# Nanobody design against 50S ribosomal protein L31e

The target is 50S ribosomal protein L31e from unclassified Candidatus Bathyarchaeota.

Target sequence: MSLVMVRIPKKIAKQWVLRHEKDGLDEYNISIFLKLQYELKNYELTPERLLLFTMHFQKRGGQPMRAKLWVRERKINDVVELILIRAHAEPL

Starting nanobody, numbered sequentially along the chain: EVQLQASGGGLVQAGGSLRLSCAASGRISSDSVMAWFRQAPGKEREFVTAIDWDDGGTSYTDSVKGRFTISRDNAKNTVYLEMNSLKPEDTAVYYCATNVPTPILRVNDPKDYNYWGQGTQVTVSS

All structures, and all gains, losses and ties in binding, are computed rather than measured.

## 1. I104L and N108D

With I104L and N108D, both in CDR3, the binder is expected to bind more tightly. Leu104 keeps the isoleucine's packing against target Gln37, Lys41, Leu51 and Phe53 and its backbone hydrogen bond to Lys41, but loses Tyr38. Asn108 only grazes the target, whereas Asp108 rests against target Arg49 and hydrogen-bonds to it through the backbone. An acid plausibly suits that basic neighbor, although this design cannot divide the credit between the mutations. Both carry forward into the parent, the best design so far.

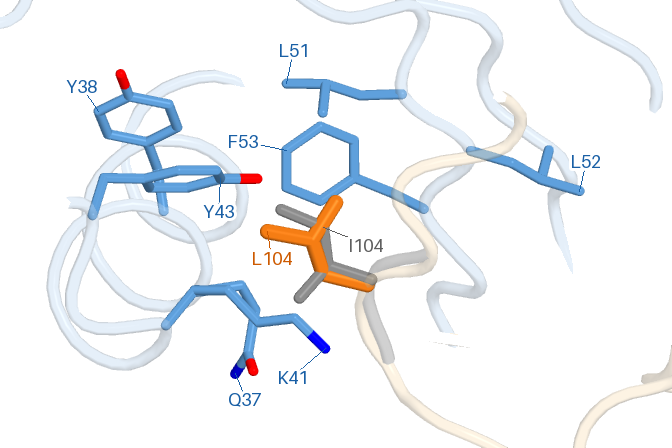
I104L near target Gln37, Lys41, Leu51 and Phe53, with the old side chain gray, the new one orange and target residues blue. Dashes in these pictures mark polar contacts in a single prediction; the discussion ignores those that don't recur across predictions.

## 2. D54E

Set against the parent, D54E in CDR2 has the advantage in predicted binding. Either acid forms a salt bridge with target Arg66 and lies near the like charge of target Glu90. The longer glutamate also packs against Glu90, which may account for the gain. Glu54 joins the parent.

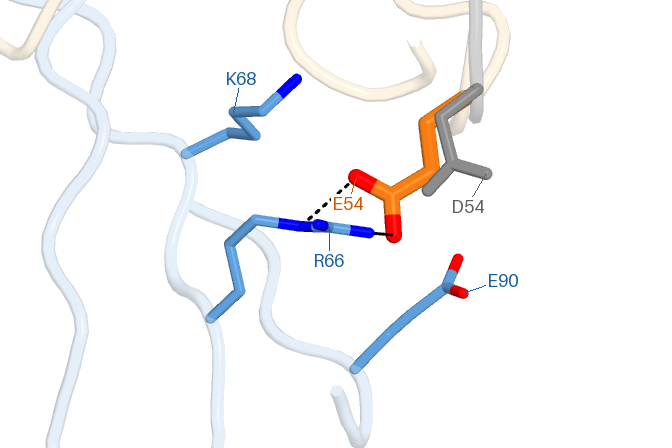
D54E with target Arg66, Lys68 and Glu90.

## 3. D112Q

The D112Q design is likely to bind far more loosely than the parent. Asp112 in CDR3 forms a salt bridge with target Lys41, while neutral glutamine makes no lasting contact. Binder Leu104 also loses its packing against Gln37 and its hydrogen bond to Lys41, suggesting that the salt bridge helps organize the surrounding interface.

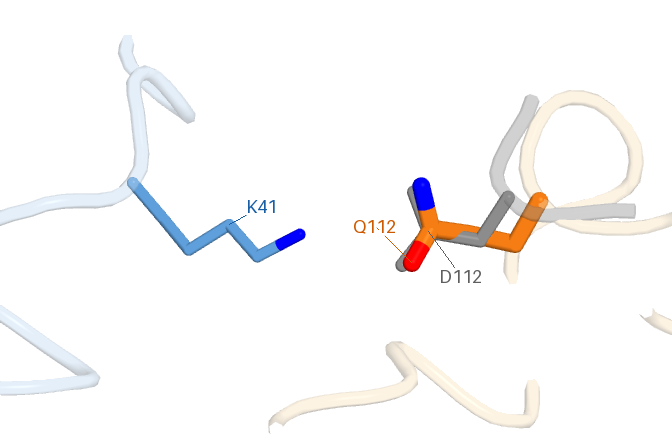
D112Q with target Lys41.

## 4. L105N

The computed effect of L105N is strongly unfavorable for binding. Leu105 in CDR3 pairs backbone to backbone with Leu52 on a target strand, but with asparagine the complex cannot be modelled reliably. Asparagine is polar and a poor strand former, so it may undermine that pairing.

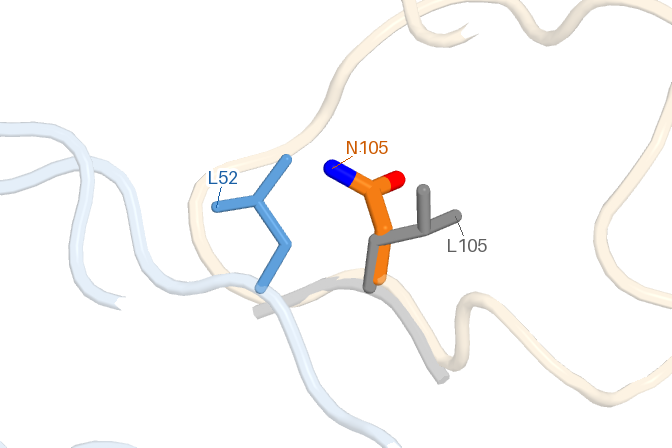
L105N with target Leu52.

## 5. L104W

If the binder acquires L104W, the complex is predicted to be much less stable. Leu104 nestles among target Gln37, Lys41, Leu51 and Phe53, between a helix and a strand. Tryptophan yields no dependable binding geometry, perhaps because its double ring is too large for this space.

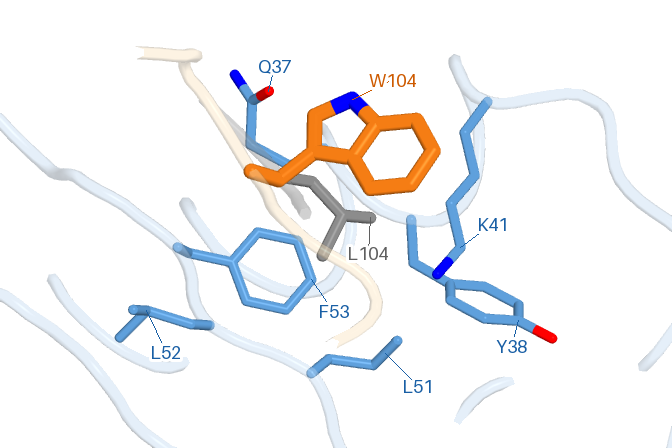
L104W with target Gln37, Lys41, Leu51 and Phe53.

## 6. L104V

With L104V, the binder is expected to bind less tightly. Valine retains the contacts with target Gln37, Lys41 and Phe53 but no longer reaches Leu51. Elsewhere, binder Glu54 loses its salt bridge with Arg66. The shorter, beta-branched side chain probably fills the site less well.

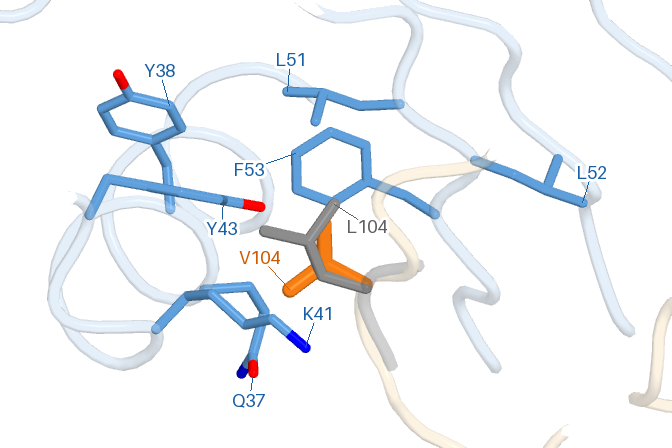
L104V with target Gln37, Lys41, Leu51 and Phe53.

## 7. D108N

Between D108N and the parent, predicted binding favors the parent by a wide margin. In the current parent, Asp108 packs against target Arg49, makes a salt bridge and a backbone hydrogen bond with it, and hydrogen-bonds to the backbone of target Leu50. Asparagine merely brushes this stretch, and binder Arg106 and Asp109 lose their hold on Arg49 too. Since the two side chains are similar in shape, this reversal points to the charge as important.

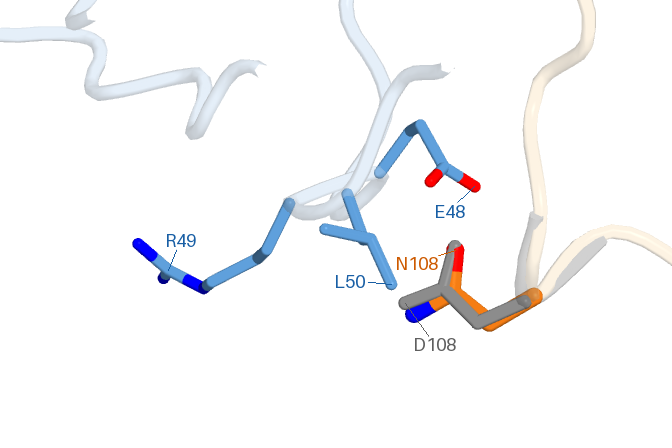
D108N with target Glu48, Arg49 and Leu50.

## 8. D109E

The D109E design is likely a far looser binder than the parent. Like the aspartate at this CDR3 position, glutamate lies against target Arg49 and forms a salt bridge with it. However, binder Asp108 loses its hydrogen bonds to Arg49 and Leu50, and binder Arg106 comes close to the like charge of Arg49. The extra length seems to preserve the charge pair at its neighbors' expense.

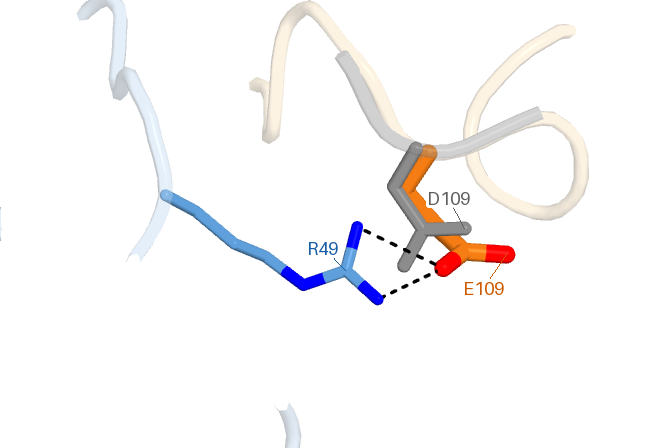
D109E with target Arg49.

## 9. L104F

L104F has a strongly unfavorable effect on modelled binding. Leucine's fit against target Gln37, Lys41, Leu51 and Phe53 gives way to a complex with no trustworthy arrangement. Together with tryptophan, this suggests that the site has too little room for a rigid aromatic ring.

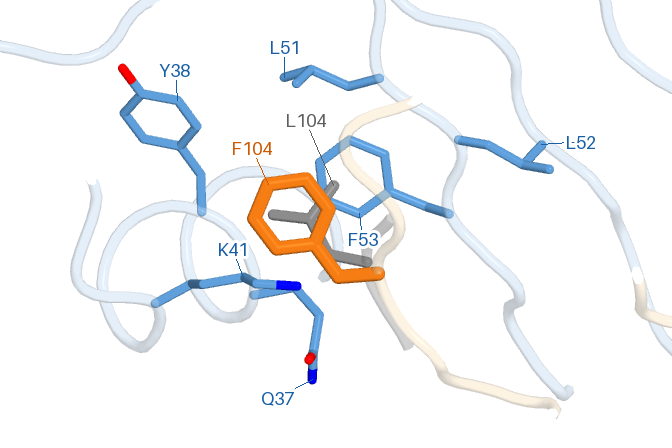
L104F with target Gln37, Lys41, Leu51 and Phe53.

## 10. D109T

Should the binder take on D109T, the complex is expected to be less stable. Threonine offers target Arg49 a hydrogen bond in place of aspartate's salt bridge and packing, and binder Asp108 again loses its backbone hydrogen bond to Arg49. The penalty is smaller than with glutamate, so length may matter here at least as much as charge.

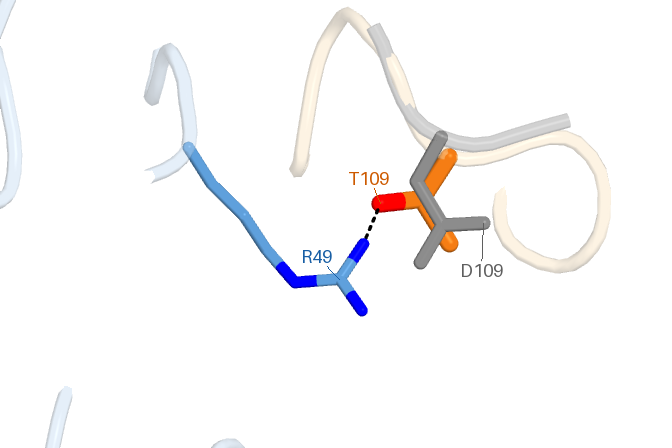
D109T with target Arg49.

## 11. D108V

With D108V, binding is predicted to weaken. Valine cannot reproduce aspartate's polar bonds with target Arg49 and Leu50, and only skims Leu50. As with asparagine, binder Arg106 and Asp109 also lose contact with Arg49. Both results fit a need for negative charge, though the contacts do not explain why valine costs less.

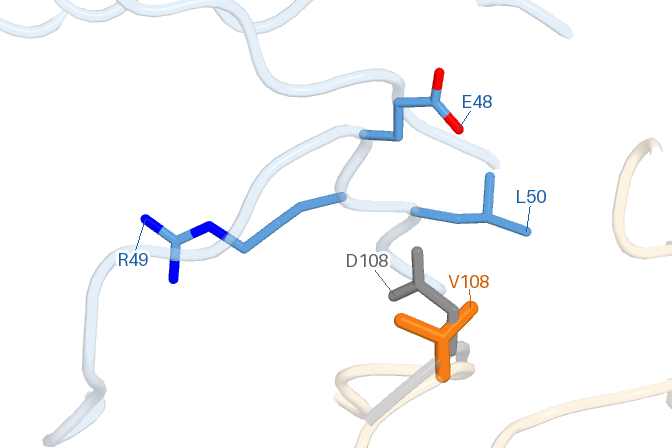
D108V with target Glu48, Arg49 and Leu50.

## 12. R106L

Compared with the parent, R106L in CDR3 comes out ahead in predicted binding. Arg106 packs against target Lys41, Arg49 and Leu51 and forms a salt bridge with target Glu44, but its positive charge sits close to that of Lys41. Leucine lies against Lys41, Tyr43 and Leu51 without that repulsion. Nonpolar packing and charge relief appear to outweigh the loss of both this salt bridge and the one between binder Glu54 and target Arg66. Leu106 joins the parent.

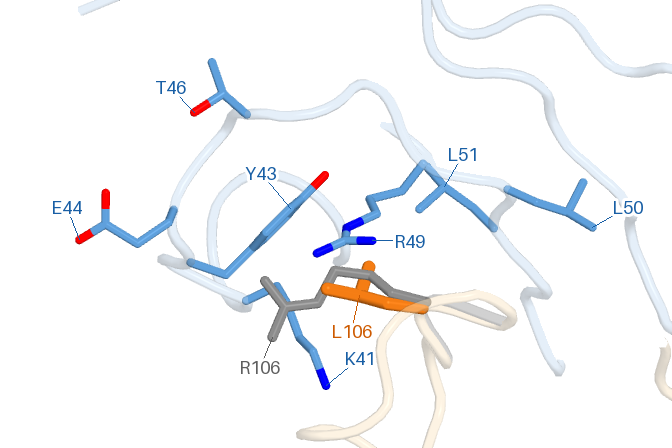
R106L with target Lys41, Tyr43, Glu44, Arg49 and Leu51.

## 13. L105V

The L105V design is likely to bind about as tightly as the parent. Valine preserves the backbone pairing with target Leu52 and adds packing against it, with no clear benefit. In contrast to asparagine, either nonpolar, strand-compatible residue seems able to support the pairing. The parent keeps Leu105.

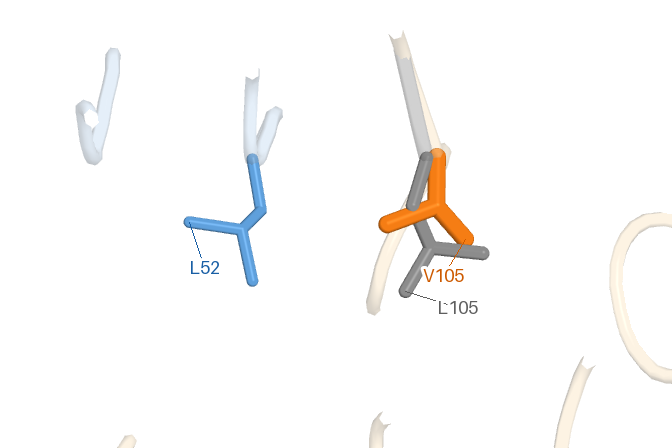
L105V with target Leu52.

## 14. L104W

In the parent that now carries Leu106, L104W is computed to be strongly unfavorable for binding. Leu104 still sits against target Gln37, Lys41, Leu51 and Phe53, and tryptophan once more leaves the binder's placement uncertain. Changing position 106 has apparently not made room for the ring.

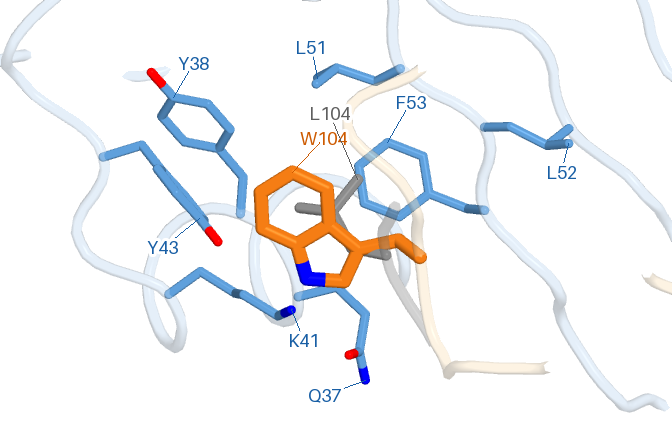
L104W with target Gln37, Lys41, Tyr43, Leu51 and Phe53.

## 15. L104I

If the binder reverts through L104I, the complex is predicted to be far less stable. Isoleucine touches target Gln37, Lys41 and Phe53 but loses Leu51 and the backbone hydrogen bond to Lys41. Valine also misses Leu51, so beta branching may fit poorly here. Isoleucine does make both lost contacts in the starting design, however, so its fit seems to depend on the rest of the binder.

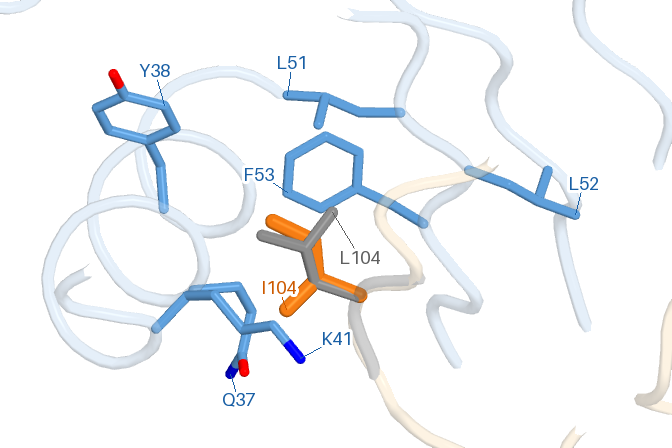
L104I with target Gln37, Lys41, Leu51 and Phe53.

## 16. G57I

With G57I in CDR2, the binder is expected to bind much less tightly. Glycine hardly meets target Trp70 and Arg86, while isoleucine packs against both. Meanwhile, binder Asp108 loses its packing and backbone hydrogen bond with target Arg49. The added bulk may shift the binder enough to disturb CDR3.

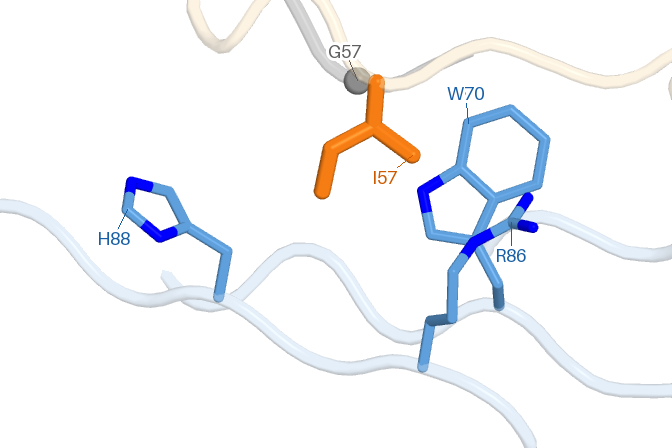
G57I with target Trp70, Arg86 and His88.

## The best design

Design 12 is the best overall, carrying D54E, I104L, R106L and N108D. Its interface is modelled with confidence, and it is predicted to bind far better than the starting nanobody.

Final sequence: EVQLQASGGGLVQAGGSLRLSCAASGRISSDSVMAWFRQAPGKEREFVTAIDWEDGGTSYTDSVKGRFTISRDNAKNTVYLEMNSLKPEDTAVYYCATNVPTPLLLVDDPKDYNYWGQGTQVTVSS

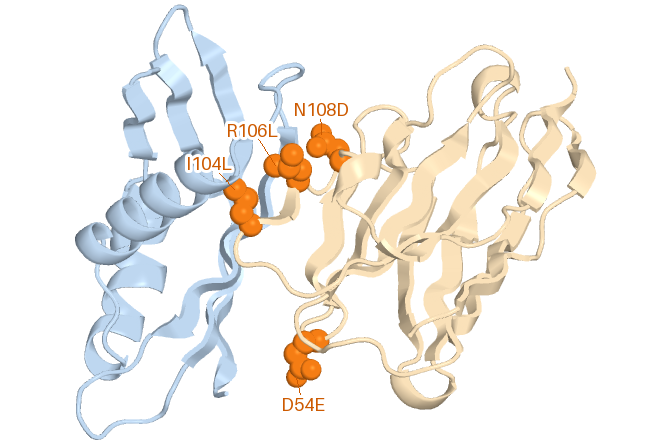
The whole final complex, with the target pale blue, the binder pale orange and the side chains that differ from the start as orange spheres.

## What the target wants

The predictions favor a CDR3 that runs along the target's strand, with binder Pro103, Leu105 and Val107 pairing through the backbone with target Thr54, Leu52 and Leu50. Position 105 accepts leucine or valine, but not asparagine. Leucine is preferred at 104, between the target's helix and strand, over both aromatic and beta-branched alternatives. At 106, beside target Lys41, Tyr43 and Leu51, leucine is favored over arginine.

Around this core, the predictions favor acids facing the target's basic residues: Asp108 and Asp109 at Arg49, and Asp112 at Lys41. In the other loops, binder Asp31 and Asp52 pair with target Arg66 and Lys68, though neither is varied here. Glutamate is favored at binder position 54, although its salt bridge is absent from the final model.

The changes to avoid are neutralizing the CDR3 aspartates, lengthening Asp109 and putting a bulky residue such as isoleucine in place of Gly57. A contact kept or gained locally can still accompany weaker predicted binding when the binder's grip around target Arg49 loosens.